# Substitutions in a minibinder against maleylacetoacetate isomerase

The binder covered a largely hydrophobic surface of an alphaproteobacterial maleylacetoacetate isomerase, formed by two helical segments and the loop between them. All structures and outcomes described here were computed, with each design judged at its predicted interface, and none was measured.

Target sequence: MASNDNAAQDGSRFQLYGCWRSTCTHRAILALRFHGVDFDYHPIDLTAREQESPEFLAISPDAQVPVLVFGDNVLTQSLAIVSLIESLAEGSPADLGDRRLFPVDPEAKARTIAICERVSSYIQPMTLPGAIGRSIRTHFSDQDDGTFDRQAKGFIDAMLISNLGLLDAVFARSNGPFALGRAVSAADIFVYPQLLGAGRLGLDLAPFPHLSAQAEAMAELDFVRAADPLALPDAP

Starting binder sequence: SVEELRKNAKAMLEFLFSLLKRLKKKGEFTSLDAEAEERLKRYSEEVEESESSESSGDEKEYRLRNIKRMLTRIFFFIIFSRR

The predicted pose of the binder on its target:
Amino acid sequence: MASNDNAAQDGSRFQLYGCWRSTCTHRAILALRFHGVDFDYHPIDLTAREQESPEFLAISPDAQVPVLVFGDNVLTQSLAIVSLIESLAEGSPADLGDRRLFPVDPEAKARTIAICERVSSYIQPMTLPGAIGRSIRTHFSDQDDGTFDRQAKGFIDAMLISNLGLLDAVFARSNGPFALGRAVSAADIFVYPQLLGAGRLGLDLAPFPHLSAQAEAMAELDFVRAADPLALPDAP
Amino acid sequence: SVEELRKNAKAMLEFLFSLLKRLKKKGEFTSLDAEAEERLKRYSEEVEESESSESSGDEKEYRLRNIKRMLTRIFFFIIFSRR
């Protein structure tokens, strides 16, 4: 426990491998900024398929970003990464107080994780650049005149719209702009990047007023501005 | 709305049929794909019947939501049946 408190002080800085367009990378950066944890960022060019290079596969055989490296440890999966970052902050003698991504109350913690899982299972994969869209392009796309691409986008958007509507209803029941109320949680760290990503892909969020309100409230937070993907060195 | 759900279900059906058509052109259409196609044809008929049905809007909405759920499952079946 005590040795983890000194990882950044030992020069064993966190090394984050990611991509500025990756919503999962964005989750990790948000958690790092939320807890004031320094890190070195290593961009991986997903467009050039660098994640499939021998060099990156040696770090992460799954060929996925983000990857968090610290010392001899390699951690993948953004929920695990966000959880670890907070656990290391909790190992500090300092009181976290209301600066927690995962609430102490068991029911609130469970609701937080349920939303994170909904995003990871039903929202992020259902995007055109996500795993499902890539599978469609890999196995079915060819020399089409763009009709297939429009149909694929329409299908993916229909699934995404349905899941965003369910998520908007969750936020409608909150006593504040964030998923669990007036305080940010890991649920918001997972949702916010998807809303920005959906906007970048041209999806209109006007039908989801509570998600829109959450995105506006998140954008005003200092740690969120410090995690802006457009400030990353691989951004245009 | 029922109209929005029906429009979305029709778009989903059109796309899924186009996936199967591409598999046929590539010579990769299997007997499992044929089973999926027969299920899609049945759901396509159900969506068309909902346009002329005298059922209530709530009944139509329930049926269309169920159809969309089944179309999503057929989609994943087609995608994950690839080698």
């Amino acid at each position: 426990m005590a040795s983890n408190d000194n990882a950044a002080q030992d020069g064993s800085r966190f090394q984050l491998y990611g991509c500025w367009r990756s919503t999962c990378t964005h989750r990790a950066i948000l958690a790092l900024r939320f807890h004031g944890v320094d890190f070195d960022y290593h961009p991986i060019d997903l467009t050039a398929r660098e994640q499939e290079s021998p060099e990156f596969l040696a770090i992460s055989p799954d060929a996925q970003v983000p990857v968090l490296v610290f010392g001899d440890n390699v951690l993948t999966q953004s929920l695990a990464i966000v959880s670890l970052i907070e656990s290391l902050a909790e190992g500090s003698p300092a009181d976290l107080g209301d600066r927690r991504l995962f609430p102490v109350d068991p029911e609130a913690k469970a609701r937080t994780i349920a939303i994170c899982e909904r995003v990871s299972s039903y929202i992020q994969p259902m995007t055109l650049p996500g795993a499902i869209g890539r599978s469609i392009r890999t196995h079915f796309s060819d020399q089409d005149d763009g009709t297939f691409d429009r149909q694929a986008k329409g299908f993916i958007d229909a699934m995404l719209i349905s899941n965003l509507g369910l998520l908007d209803a969750v936020f409608a029941r909150s006593n504040g702009p964030f998923a669990l109320g007036r305080a940010v949680s890991a649920a918001d760290i997972f949702v916010y990047p998807q809303l920005l990503g959906a906007g970048r892909l041209g999806l209109d969020l006007a039908p989801f007023p509570h998600l829109s309100a959450q995105a506006e409230a998140m954008a005003e937070l200092d740690f969120v501005r410090a995690a802006d993907p457009l400030a990353l060195p691989d951004a245009p | 709305s029922v109209e929005e759900l029906r429009k979305n279900a029709k778009a989903m059906l059109e796309f899924l049929f186009s996936l199967l058509k591409r598999l046929k052109k590539k010579g990769e259409f299997t007997s499992l794909d044929a089973e999926a196609e027969e299920r899609l044809k049945r759901y396509s008929e159900e969506v068309e019947e909902s346009e002329s049905s005298e059922s209530s809007g709530d009944e139509k909405e329930y049926r269309l939501r169920n159809i969309k759920r089944m179309l999503t499952r057929i989609f994943f079946f087609i995608i994950f049946s690839r080698r």

The 83-residue binder met the target through helices 1 and 3. Helix 1 lay along the target's Phe148, Gln151 and Phe155, helix 3 lay against Ile132 and His139, and both reached Ile136 and Phe140. Below, residues numbered up to 83 belong to the binder and higher numbers to the target. Each design was compared with the parent sequence, the best obtained up to that point.

## 1. F75W

Phe75, in binder helix 3, rested against the target's Ile132, Ile136 and Phe155. Set against the parent sequence, F75W was predicted to be far inferior and was discarded. The binder could no longer be placed reliably, perhaps because the larger indole ring did not fit among these hydrophobic side chains.

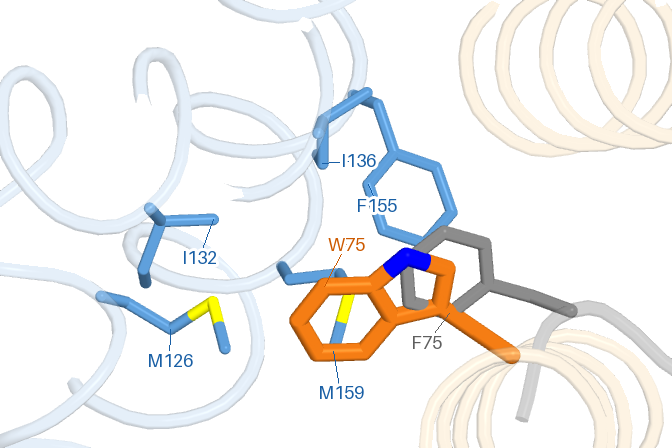
F75W near Ile132, Ile136 and Phe155, with the old side chain in gray, the new one in orange and target residues in blue. Only one of the repeated predictions is pictured each time, with dashes for its possible hydrogen bonds; the text follows the consensus of the predictions, so the two can differ.

## 2. I79L

Ile79, one turn further along helix 3, contacted the target's Phe140. The computed verdict on I79L was beneficial, and it entered the parent sequence. Leu79 lay against Ser135 instead. That exchange does not itself explain the gain, although leucine generally suits a helix better than β-branched isoleucine.

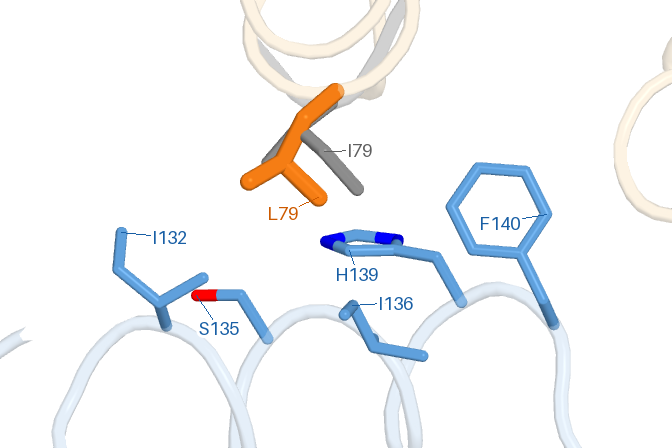
I79L with the target's Ser135, His139 and Phe140.

## 3. L19I

Leu19, in helix 1, sat against the target's Phe140 and Phe148. L19I neither helped nor hurt predicted binding and was not adopted. Ile19 met the same rings, suggesting that either isomer could serve. Elsewhere, Leu79 reached Phe140, while Arg22 lost its hydrogen bond to that residue's backbone.

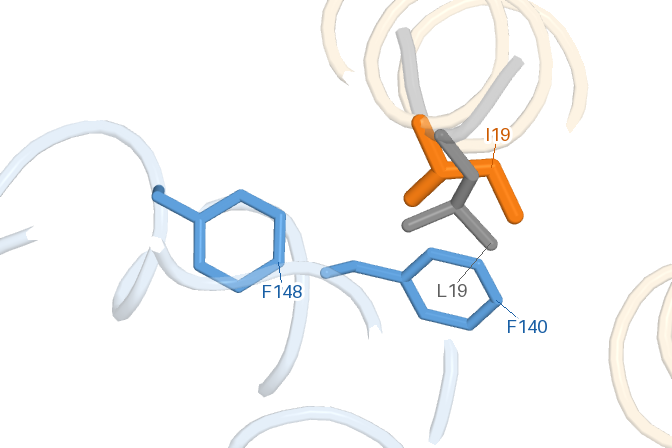
L19I beside the target's Phe140 and Phe148.

## 4. S18D+F75L+F76Y+L79F

Ser18, in helix 1, grazed the target's Gln151. In helix 3, Phe75 contacted Ile132, Ile136, Phe155 and Met159, Phe76 contacted Ile132 and Met159, and Leu79 met Ser135. With S18D+F75L+F76Y+L79F, the modelled complex seemed far more loosely bound, and the parent sequence stood. No dependable binding arrangement emerged. Reshaping so much of helix 3 may have spoiled its fit, but no single substitution could be blamed.

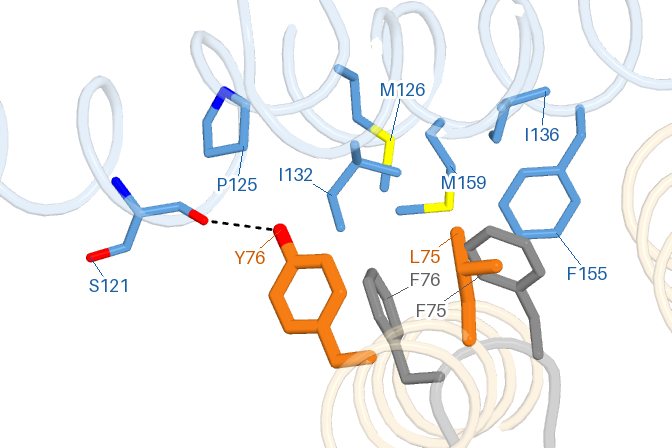
F75L and F76Y near the target's Ile132, Ile136, Phe155 and Met159.

## 5. R82H

Arg82, near the end of helix 3, lay against the target's His139 and Phe140. The prediction for R82H was a large impairment, so arginine was retained. His82 formed a backbone hydrogen bond with His139 but no longer packed against either ring. Arginine's long side chain and flat, charged tip probably covered those rings in a way histidine could not.

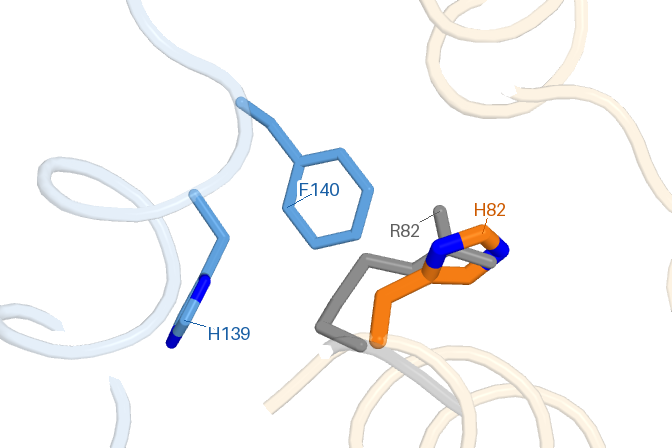
R82H with the target's His139 and Phe140.

## 6. N8Q+E14T+L19I+E28K

In helix 1, Asn8 had no persistent target contact, Glu14 brushed Gln151, and Leu19 met Phe140 and Phe148. Glu28, in a loop, made no lasting contact. Compared with the parent sequence, N8Q+E14T+L19I+E28K was predicted to bind better and replaced it.

Gln8 reached Ala158 and Ile161, Thr14 settled against Gln151, Ile19 kept the same partners, and Lys28 still had none. New hydrogen bonds joined Ser18 to Gln151, and Lys68 to Ser162 and the Ala158 backbone. Arg22 and Lys26 lost hydrogen bonds to the target backbone, and Phe75 lost Met159. The extension of the interface toward Ala158 and Ser162 may explain the gain. L19I alone had been neutral, and the other substitutions were not separated.

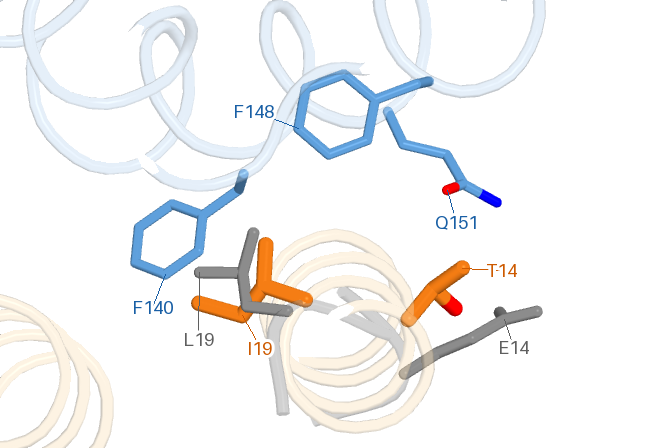
L19I and E14T with the target's Phe140, Phe148 and Gln151.

## 7. M12G+K26V+T72M+R82N

In helix 1, Met12 contacted the target's Phe155 and Ala158, while Lys26 hydrogen-bonded to the Ser141 backbone and formed a salt bridge with Asp142. In helix 3, Thr72 met Met159, and Arg82 met His139 and Phe140. M12G+K26V+T72M+R82N was computed to be highly detrimental and was dropped. The binder's position became uncertain. Removing a hydrophobic side chain, placing glycine in a helix and losing positive charges could all have contributed.

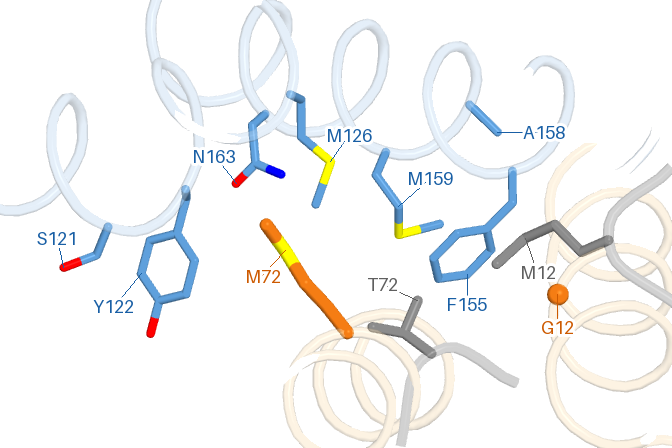
T72M and M12G near the target's Phe155, Ala158 and Met159.

## 8. R22Q

Arg22, in helix 1, formed salt bridges with the target's Asp142 and Asp145 and leaned on Phe148. R22Q greatly hurt predicted binding and was not kept. Gln22 only skimmed Phe140, Asp142 and Phe148. Being shorter and neutral, it presumably could not replace arginine's pairing with the acidic loop.

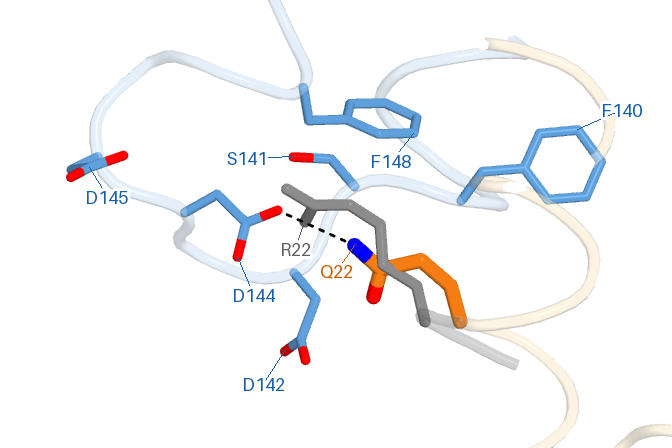
R22Q with the target's Phe140, Asp142, Asp145 and Phe148.

## 9. R65E

Arg65, in helix 3, had no sustained contact with the target. With R65E, the modelled complex seemed just as tightly bound, and the parent sequence was unchanged. Glu65 made only glancing contact with Ser162, so the position was probably too peripheral for a charge reversal to matter.

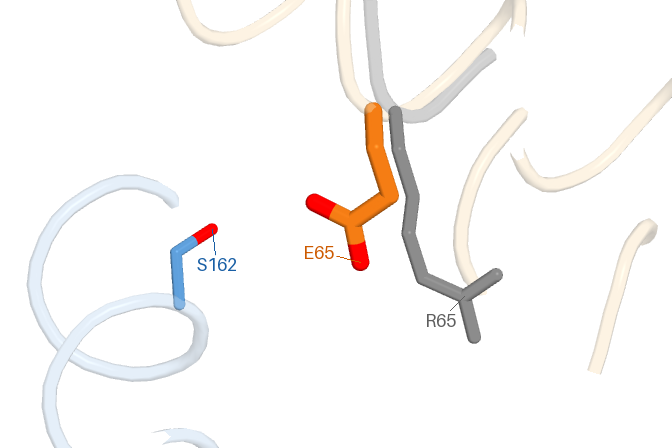
R65E near the target's Ser162.

## 10. F75I

In the parent sequence, Phe75 contacted the target's Ile132, Ile136 and Phe155. F75I was a probable impairment in the prediction and was set aside. Ile75 kept Ile136 and Phe155 but lost Ile132. Leu79 gained Ile136 and lost His139, and Ile19 lost Phe148. The smaller, branched side chain likely filled the site less well than a flat ring.

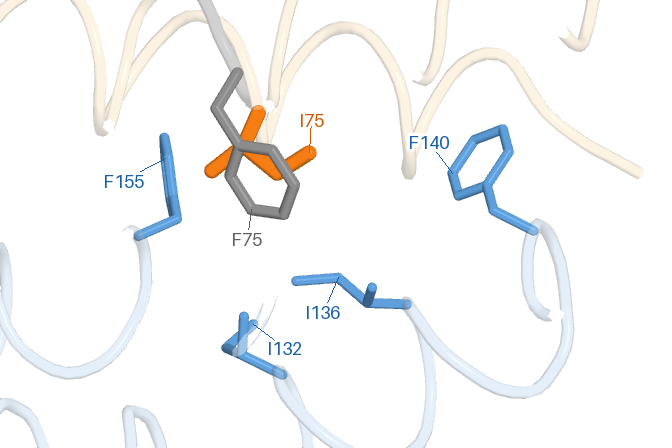
F75I among the target's Ile132, Ile136, Phe140 and Phe155.

## 11. Q8L

Gln8, early in helix 1, lay against the target's Ala158 and Ile161. Predicted binding of Q8L was inferior to that of the parent sequence, which was retained. Leu8 touched the same residues, but Lys68 lost its hydrogen bond to the Ala158 backbone. The polar amide may have supported that neighboring interaction, so a more hydrophobic residue offered no advantage despite its nonpolar partners.

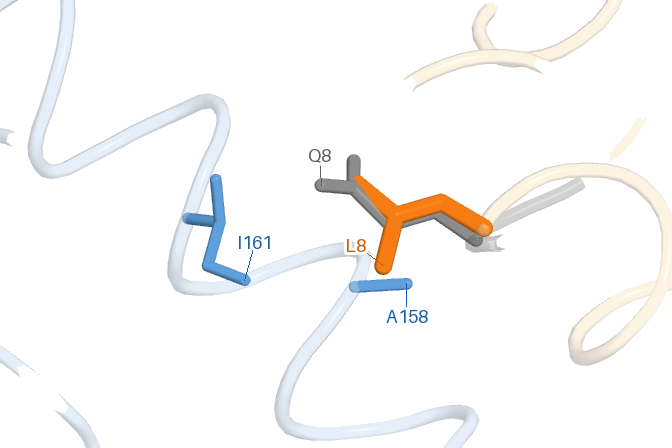
Q8L beside the target's Ala158 and Ile161.

## 12. F15I

Phe15, in the middle of helix 1, was surrounded by the target's Ile136, Phe148, Gln151, Ala152 and Phe155. The calculation found F15I severely detrimental, and it was rejected. No trustworthy model of the complex resulted. The ring probably anchored the helix between the target's phenylalanines, in a space that isoleucine could not fill.

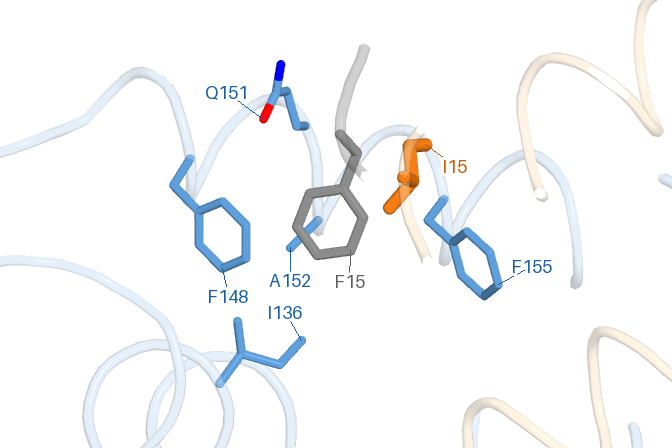
F15I with the target's Ile136, Phe148, Gln151, Ala152 and Phe155.

## 13. I78V

Ile78, in helix 3, contacted the target's Phe140. I78V left predicted binding essentially unchanged and was not carried forward. Val78 still met Phe140, suggesting that isoleucine's extra carbon contributed little.

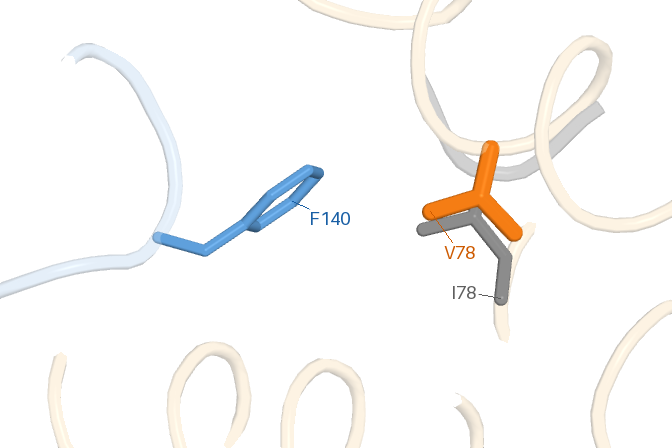
I78V beside the target's Phe140.

## 14. R82L

Arg82 still rested on the target's His139 and Phe140. With R82L, the complex was predicted to be much more loosely bound, and the parent sequence stood. Leu82 touched both rings, and Lys26 gained a hydrogen bond to the His139 backbone. However, Ile78 lost Phe140, Leu79 lost His139, and Arg22 lost its salt bridge with Asp145. Together with R82H, this suggested that arginine's length or charge mattered beyond simple contact.

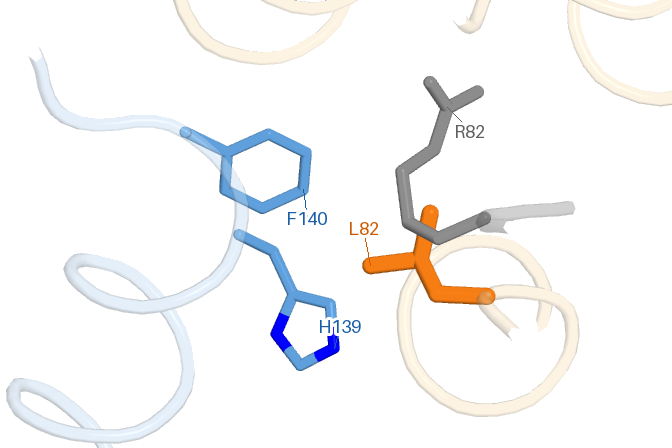
R82L with the target's His139 and Phe140.

## 15. F75Y

Phe75 remained against the target's Ile132, Ile136 and Phe155. F75Y was computed to be a probable improvement and joined the parent sequence. Tyr75 hydrogen-bonded to Ser135 and the Ile136 backbone, kept its packing with Ile136 and Phe155, and exchanged Ile132 for Phe140. Unlike tryptophan or isoleucine, tyrosine preserved the shape of the original ring, and its hydroxyl apparently found polar partners at the rim of the site.

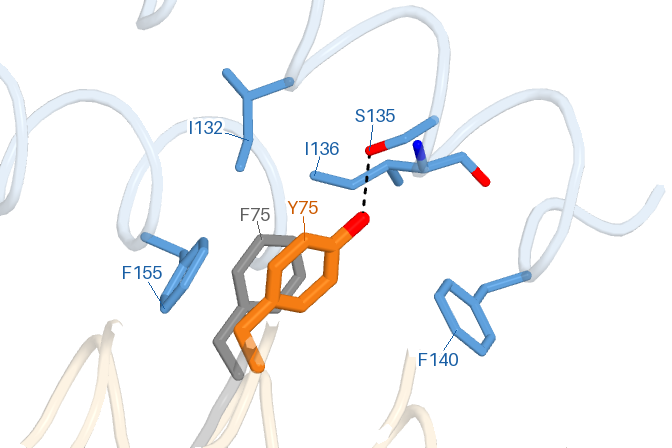
F75Y among the target's Ile132, Ser135, Ile136, Phe140 and Phe155.

## 16. K26L

Lys26, at the end of helix 1, by now only brushed the target's Phe140, Ser141 and Asp142. Against the parent sequence, K26L was predicted to bind less well and was discarded. Leu26 retained just a faint contact with Asp142. Such light contacts explain little, but a positive charge near the acidic loop may have helped even without a steady salt bridge.

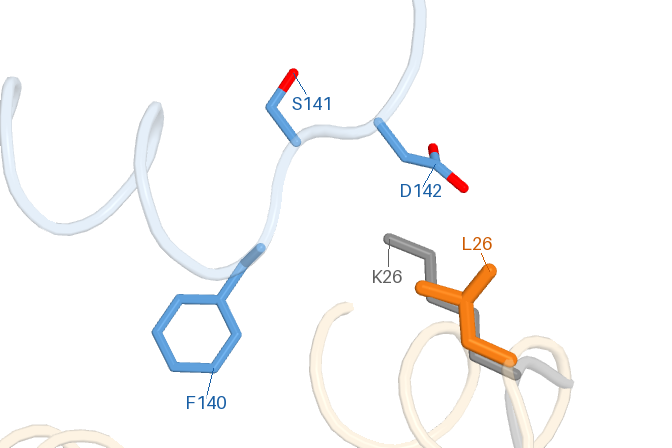
K26L near the target's Phe140, Ser141 and Asp142.

## 17. A11S+L23F+K68F+I78G

In helix 1, Ala11 grazed the target's Gly154 and Leu23 contacted Phe140. In helix 3, Ile78 also met Phe140, while Lys68 lay against Ala158 and hydrogen-bonded to its backbone and to Ser162. The computed effect of A11S+L23F+K68F+I78G was strongly detrimental, and none of it was kept. The binder could not be positioned with confidence. Phenylalanine could not supply the lysine's hydrogen bonds, and packing around Phe140 was probably disturbed, but these effects were not separable.

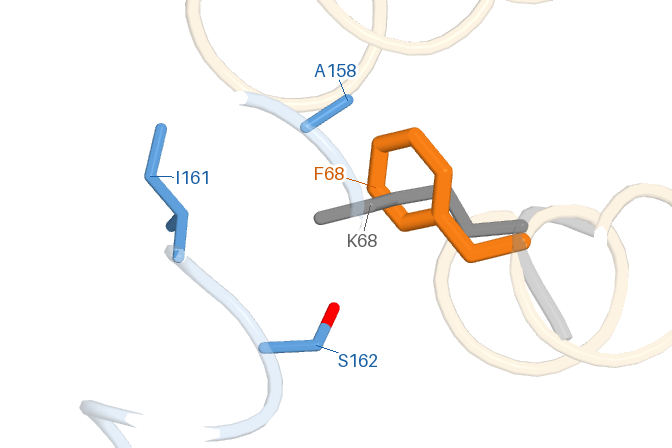
K68F, with the variant laid onto the earlier design's pose, near the target's Ala158, Ile161 and Ser162.

## 18. R22L

Arg22 formed a salt bridge with the target's Asp142 and lay against Phe148. R22L hurt predicted binding severely, and the parent sequence was retained. The model gave no reliable placement for the binder. Since neither polar glutamine nor hydrophobic leucine could stand in, the position likely needed arginine's charge and reach.

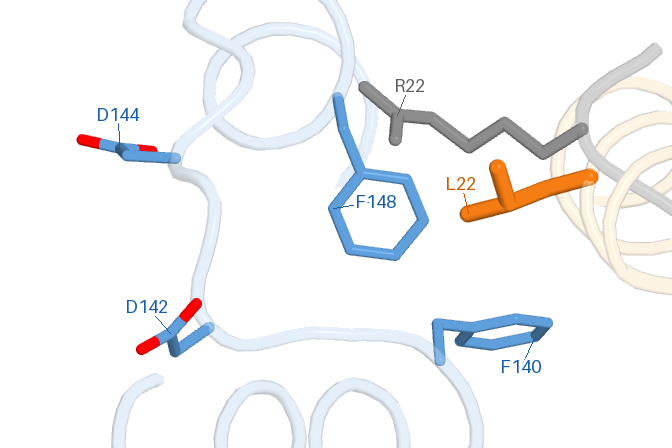
R22L near the target's Phe140, Asp142 and Phe148.

## The best design and the target's preferences

The best sequence came from design 15 and carried N8Q+E14T+L19I+E28K+F75Y+I79L. It was predicted to bind far better than the starting binder, with a confidently modelled interface.

Final binder sequence: SVEELRKQAKAMLTFLFSILKRLKKKGKFTSLDAEAEERLKRYSEEVEESESSESSGDEKEYRLRNIKRMLTRIYFFILFSRR

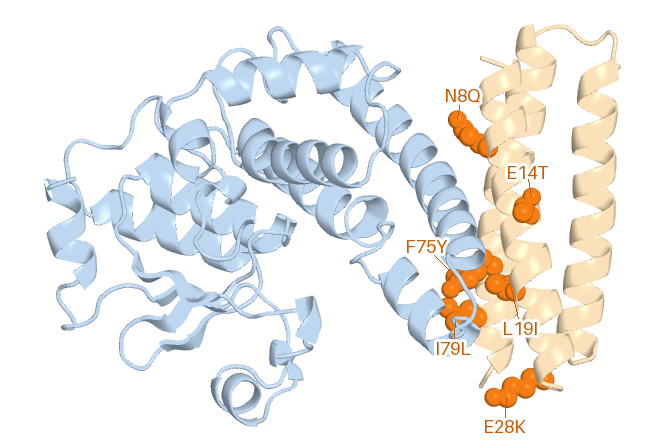
The whole final complex, with the target in pale blue, the binder in pale orange and side chains that differ from the start as orange spheres.

The predictions favored an aromatic center, with binder Phe15 between the target's Phe148 and Phe155, and Tyr75 against Ile136 and Phe155 while hydrogen-bonding to Ser135. Aliphatic residues surrounded it: Met12 and Leu16 met Phe155, and Ile19, Leu23, Ile78 and Leu79 gathered around Phe140. Leucine was preferred to isoleucine at 79, whereas position 19 accepted either and 78 accepted valine.

At the edges, the predictions favored long polar or positive side chains: Arg22 and Lys26 toward the acidic loop containing Asp142, Arg82 over His139 and Phe140, and Gln8 beside Ala158. Lys68 hydrogen-bonded in that same region, although it was never changed alone. The predictions argued against isoleucine at 15 or 75, tryptophan at 75, leucine at 8 or 26, and above all among the edge positions, shorter neutral replacements for the arginine at 22 or 82.